Biochemist: What surface does this nanobody cover on its target, the addiction module toxin RelE from Thermococcus?

Structural biologist: It lies across a helical face and the neighbouring beta strand, where hydrophobic side chains sit among polar and charged ones. All the structures and binding outcomes here are computed predictions, not measurements.

Biochemist: The target sequence is: MSFRVIIGKNAEKGIRNLPPAHLNRFAELVEALKINPVPVESFDVKKMRGSDRAYRVRLGSYRVLYTVHWDEDTVVILKVEPRERAYR

The starting nanobody is: QLQLVESGGGLVQAGGSMRLSCAASGFSSILVIGWHRQAPGKQRELVAKIYGGSTSYDDSVKGRFTISRDNTKNTVYLQMNSLKVEDTAVYYCAALGISGGDANWYWGQGTQVTVSS

Numbering runs sequentially along each chain, without an antibody scheme. How do the chains meet?

Structural biologist: In the binder's CDR3, G101 and A103 pair backbone to backbone with target I7 and V5, while D102, N104 and W105 reach target R4, K34 and E31. CDR1 meets target I15 and F26, and CDR2 meets target N24. Each variant is made from, and compared with, the best design so far, called the template.

Biochemist: What does the replacement S54A in CDR2 do?

Structural biologist: It is predicted to boost binding. Serine only grazes target P20, whereas alanine packs against it. A methyl group probably suits the nonpolar proline ring better than a hydroxyl does. S54A enters the template.

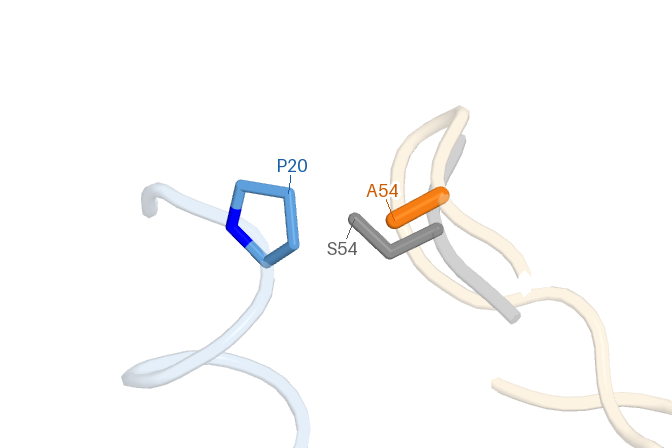
S54A beside target P20, with the old side chain in gray, the new one in orange and target residues in blue. Here and below, any dashes link polar atoms that lie close in one sampled model; the text counts only contacts that most of the models share.

Biochemist: How about A103D/W105L in CDR3?

Structural biologist: That variant ranks far worse. In the template, A103 packs against target I7 and hydrogen-bonds through its backbone to V5 and K34, while binder W105 rests on target E31 and hydrogen-bonds to it. The variant has no reliable placement. Charge in a hydrophobic spot or loss of the indole could each be responsible.

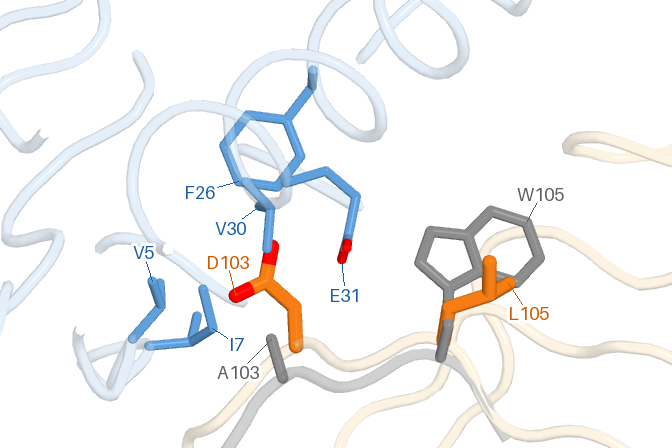
A103D/W105L laid onto the template's pose, with target V5, I7, F26, V30 and E31.

Biochemist: And K49N/N104E, spanning CDR2 and CDR3?

Structural biologist: Predicted binding is much weaker. The template's K49 hydrogen-bonds to target N24, and its N104 to target K34. Glutamate might seem a natural partner for that lysine, but the variant's position is too uncertain to show new contacts, and the replacements cannot be judged separately.

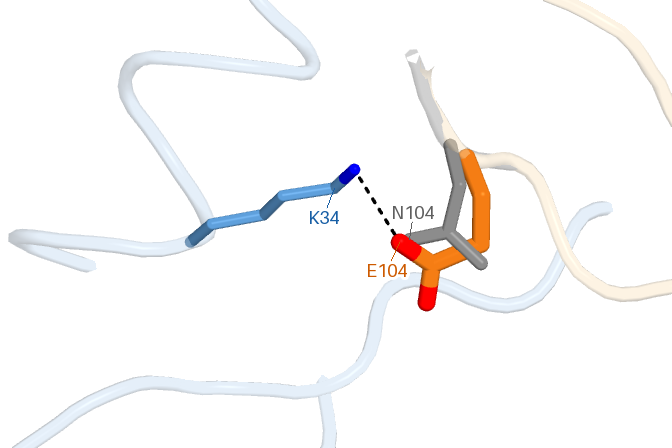
The N104E replacement with target K34.

Biochemist: What happens with Y51L/W105H?

Structural biologist: The modelled interface deteriorates sharply. Y51 in CDR2 lies against target P20 and N24, and binder W105 engages target E31. With both exchanged for smaller residues, no dependable complex emerges. Lost packing is a plausible cause, at either position or both.

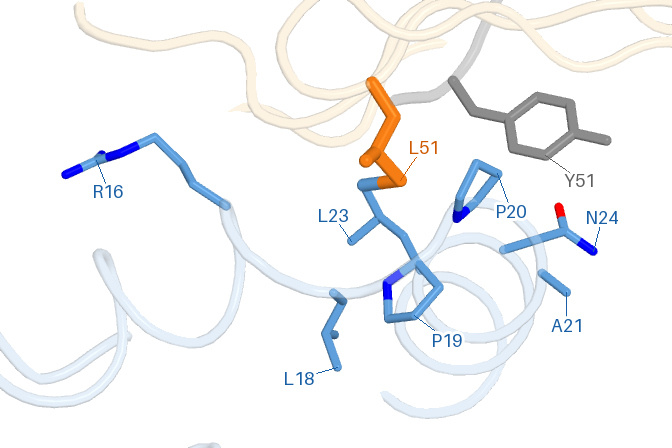
Y51L among target residues including R16, P20, L23 and N24.

Biochemist: Where does K49T/G101Y land?

Structural biologist: It ranks far worse than the template. It removes the lysine that bonds to target N24 and puts a large ring on the CDR3 residue whose backbone pairs with target I7. The resulting arrangement is uncertain, so contacts cannot tell us which matters more.

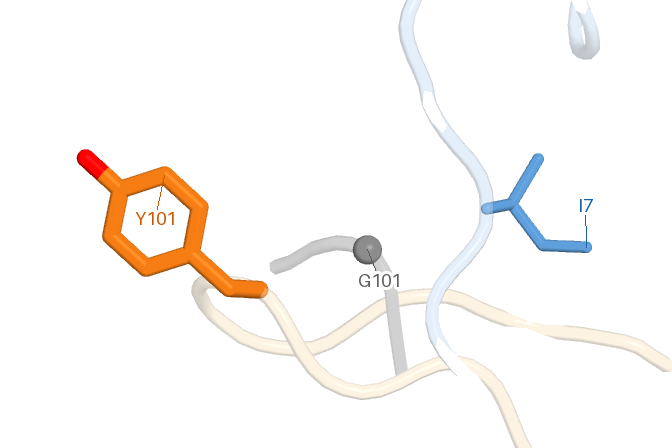
G101Y next to target I7.

Biochemist: What about A103Q alone?

Structural biologist: It is predicted to diminish binding greatly. Alanine holds its methyl against target I7, right where the backbones pair, and with glutamine the binder finds no convincing position. My inference is that this hydrophobic spot accommodates a longer, polar side chain poorly.

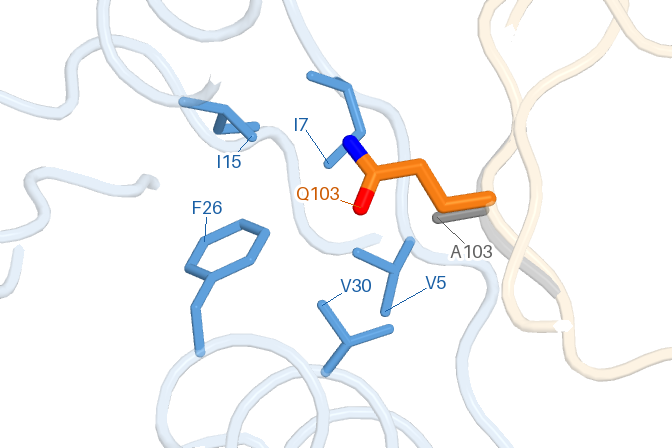
A103Q superimposed on the template's pose, with target V5, I7, I15, F26 and V30.

Biochemist: Suppose both CDR3 positions become tyrosine, in A103Y/W105Y?

Structural biologist: That variant is predicted to bind far more weakly. A bulky phenol replaces the methyl beside target I7, and another replaces the indole on target E31. Tyrosine can donate a hydrogen bond, but with different geometry from tryptophan. Without a trustworthy structure, either replacement remains suspect.

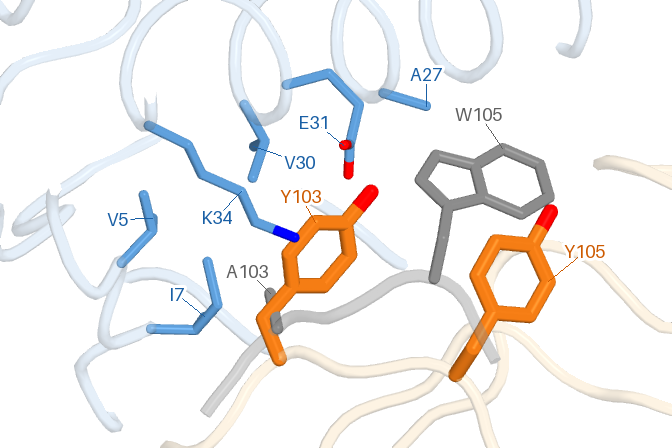
A103Y/W105Y with target V5, I7, A27, V30, E31 and K34.

Biochemist: How does D102M, also in CDR3, fare?

Structural biologist: Predicted binding is weaker. Aspartate packs against target R4 and forms a salt bridge with it. Methionine preserves the packing but cannot pair with the charge, which suggests that the salt bridge itself contributes. The template still carries only S54A.

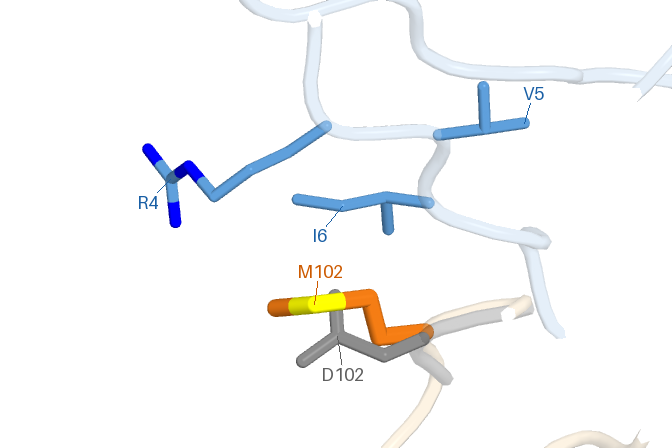
D102M alongside target R4, V5 and I6.

Biochemist: What comes of Y51T/S56D in CDR2?

Structural biologist: The modelled interface improves. Threonine keeps tyrosine's contact with target N24 but gives up P20, and binder position 56 has no persistent target contact before or after. In CDR1, S28 gains a hydrogen bond to target E12, so the binder may settle differently. Neither replacement can take sole credit, and both join the template.

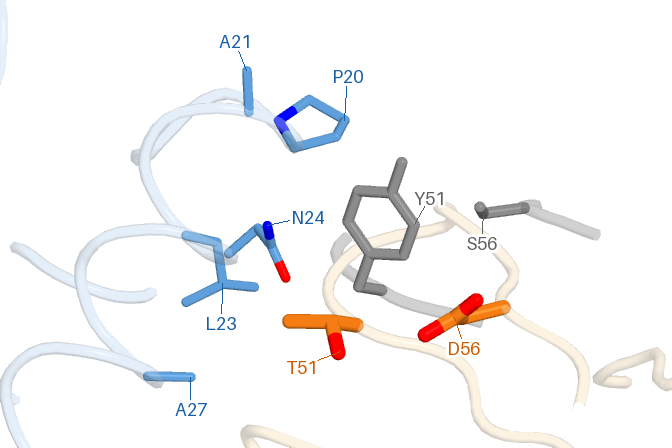
Y51T/S56D with target P20, A21, L23, N24 and A27.

Biochemist: And W105S by itself?

Structural biologist: It ranks far worse. Tryptophan offers target E31 both a broad packing surface and a hydrogen bond, and serine is probably too short to supply either. No reliable complex is predicted, so losing this side chain is damaging even without a second replacement.

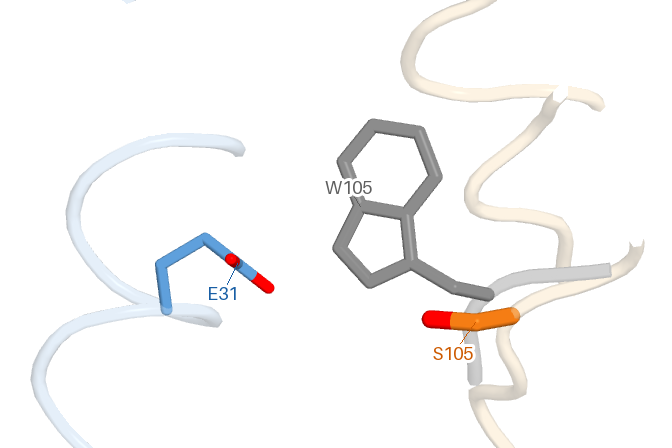
W105S laid onto the template's pose beside target E31.

Biochemist: Back in CDR2, what does T51W do?

Structural biologist: It is predicted to diminish binding severely. Threonine sits against target N24, while the tryptophan variant cannot be placed with confidence. Tyrosine fits here in earlier templates, so rings are not excluded, but the larger fused ring may be hard to accommodate.

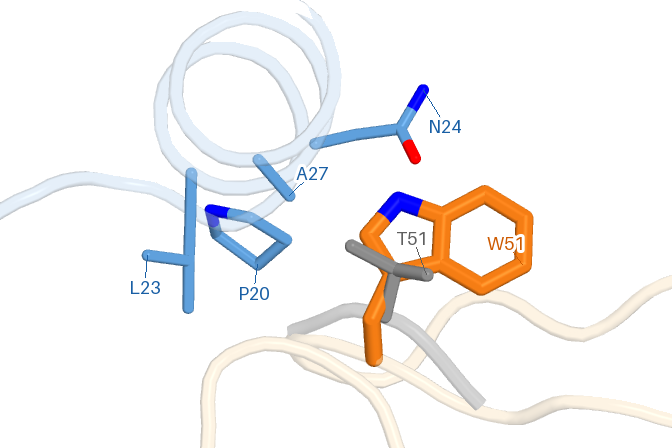
T51W overlaid on the template's pose, with target P20, L23, N24 and A27.

Biochemist: What about S28W in CDR1?

Structural biologist: Predicted binding is much weaker. Serine hydrogen-bonds to target E12, and tryptophan trades that bond for packing against E12 and R16. The added surface apparently fails to make up for the lost bond or the cost of fitting so much bulk.

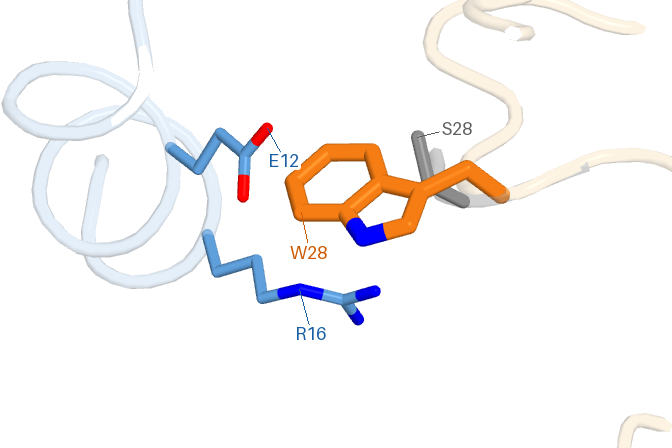
S28W with target E12 and R16.

Biochemist: And next door, S29I?

Structural biologist: This variant is predicted to bind more tightly. Serine's hydrogen bond to target E12 gives way to packing against E12, I15 and R16. Isoleucine probably benefits from reaching hydrophobic I15 and the carbon stretches of the charged side chains. Binder D102 loses its packing on target R4, but the balance is favorable, and S29I joins the template.

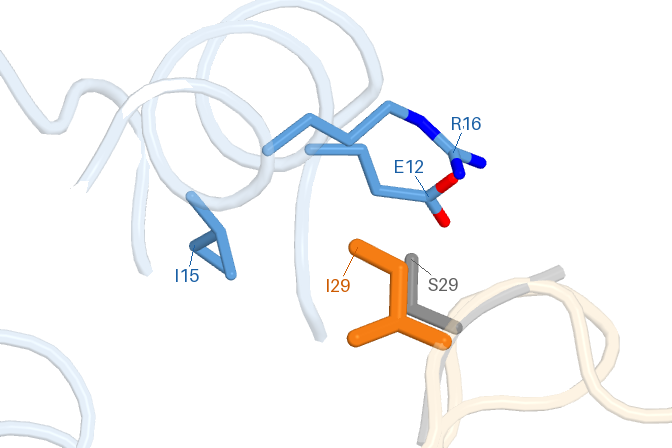
S29I with target E12, I15 and R16.

Biochemist: How does I98Y in CDR3 compare?

Structural biologist: The modelled interface deteriorates greatly. Isoleucine rests against target I7, and tyrosine touches both I7 and E12, so the contacts alone do not explain the loss. A branched aliphatic side chain may simply fit better than a long ring with a polar tip.

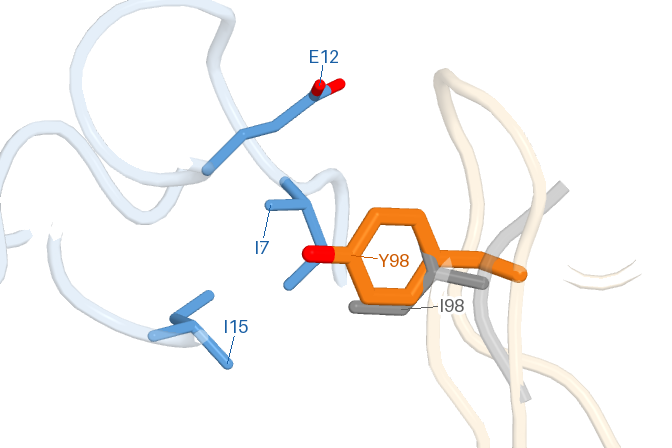
I98Y near target I7, E12 and I15.

Biochemist: What does G101Y do on its own?

Structural biologist: It ranks worse. The backbone hydrogen bond with target I7 survives, and binder L31 gains contact with target L23, so the cost may lie in losing glycine's conformational freedom. The drop is smaller than with K49T/G101Y, although the different templates prevent assigning that gap to K49T.

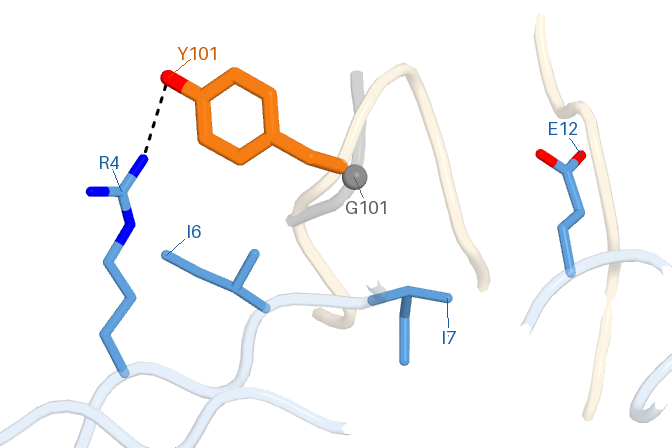
G101Y with target R4, I6, I7 and E12.

Biochemist: And G52L in CDR2?

Structural biologist: Predicted binding is essentially unchanged. Glycine scarcely reaches target P20 and L23, while leucine packs against both. The hydrophobic gain may be offset by a cost to the loop's shape. The template keeps glycine.

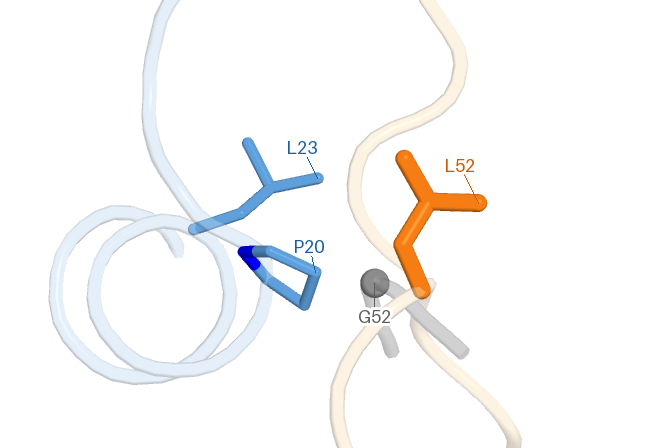
G52L beside target P20 and L23.

Biochemist: What is the result of S28T/L31V in CDR1?

Structural biologist: The variant is predicted to bind more weakly. Threonine retains serine's backbone hydrogen bond to target R16, while valine meets target L23 and A27 in place of leucine's partner, F26. Elsewhere, binder K49 gains a hydrogen bond to target N24, and binder A54 regains packing on target P20. Losing the F26 contact may outweigh these additions, but neither replacement is isolated.

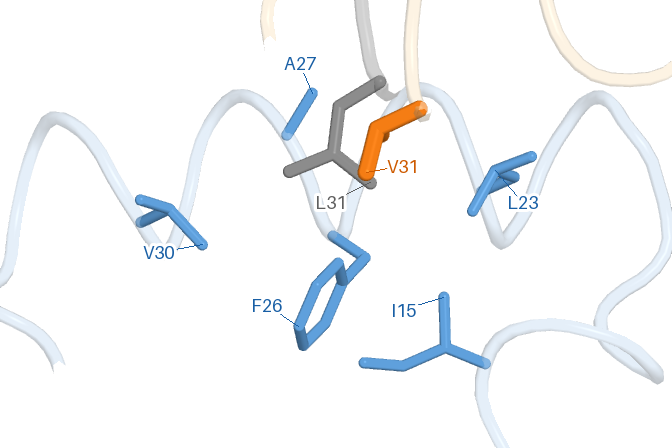
L31V among target I15, L23, F26, A27 and V30.

Biochemist: How about I98V/A103F in CDR3?

Structural biologist: It ranks worse. Valine still touches target I7. Phenylalanine keeps alanine's backbone bonds and its packing on target V5 and I7, and extends to F26 and V30. Binder L31 also gains contact with target L23 and A27, and binder T51 hydrogen-bonds to target N24. So a large nonpolar residue can fit at position 103, and the contacts do not explain the decline. Strain from the ring or poorer filling by valine could contribute.

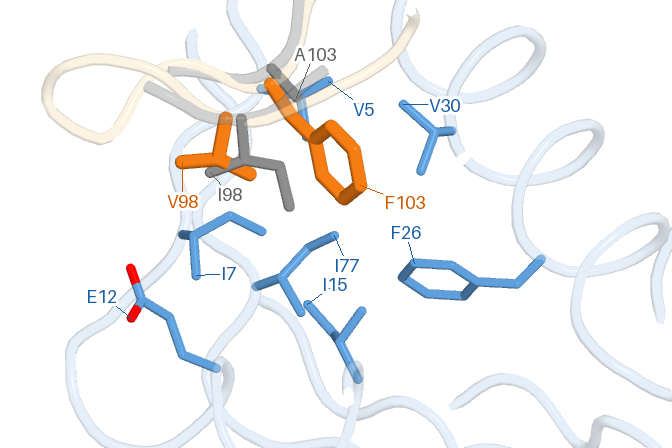
I98V/A103F with target residues including V5, I7, F26 and V30.

Biochemist: What happens with G101E?

Structural biologist: Predicted binding is far weaker. Glutamate retains the backbone pairing with target I7 and adds packing on I6. As with tyrosine, losing glycine may strain the loop, and a negative charge in the vicinity of target E12 might explain the larger penalty.

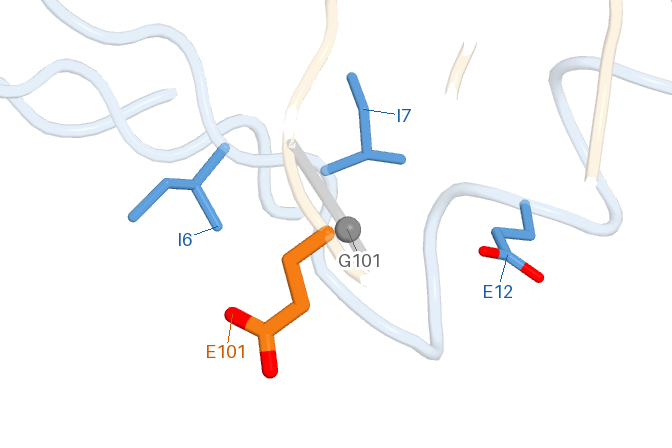
G101E with target I6, I7 and E12.

Biochemist: Which design is best overall?

Structural biologist: The template carrying S29I/Y51T/S54A/S56D. It ranks far better than the starting nanobody, and its interface is predicted with confidence.

Its sequence is: QLQLVESGGGLVQAGGSMRLSCAASGFSIILVIGWHRQAPGKQRELVAKITGGATDYDDSVKGRFTISRDNTKNTVYLQMNSLKVEDTAVYYCAALGISGGDANWYWGQGTQVTVSS

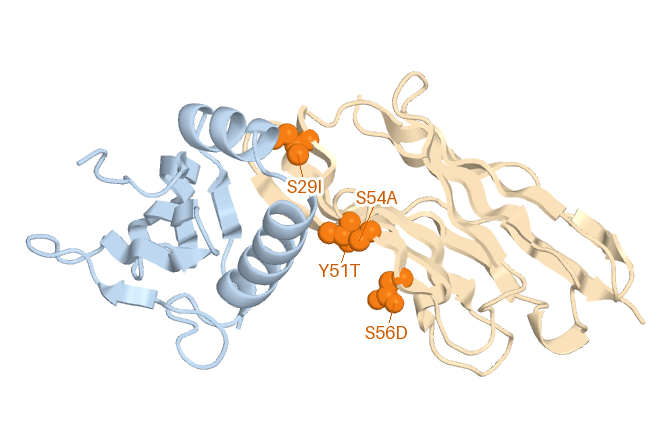
The final complex, with the target in pale blue, the binder in pale orange and the side chains that differ from the start as orange spheres.

Biochemist: So what does this target want from a binder?

Structural biologist: The predictions favor keeping CDR3 paired with the target's strand, with glycine at binder position 101 and alanine at 103. Around that pairing, they favor aliphatic I98 against target I7, acidic D102 against target R4, and the indole of W105 against target E31. Binder L96 and N104 also contact target E31 and K34, respectively, though no variant isolates their contributions.

The predicted gains come from CDR1 and CDR2: a branched hydrophobic residue at binder position 29 against target I15 and its neighbours, a small nonpolar one at 54 near target P20, and threonine at 51 against target N24, together with aspartate at 56. The favored design also keeps the small S28, whose backbone bonds to target R16, and L31, which reaches target F26.

The predictions argue against tryptophan at binder positions 28 or 51, tyrosine at 98, tyrosine or glutamate at 101, glutamine at 103, and shrinking W105. Extra contacts alone are a poor guide, since several variants touch more of the target yet are predicted to bind more weakly.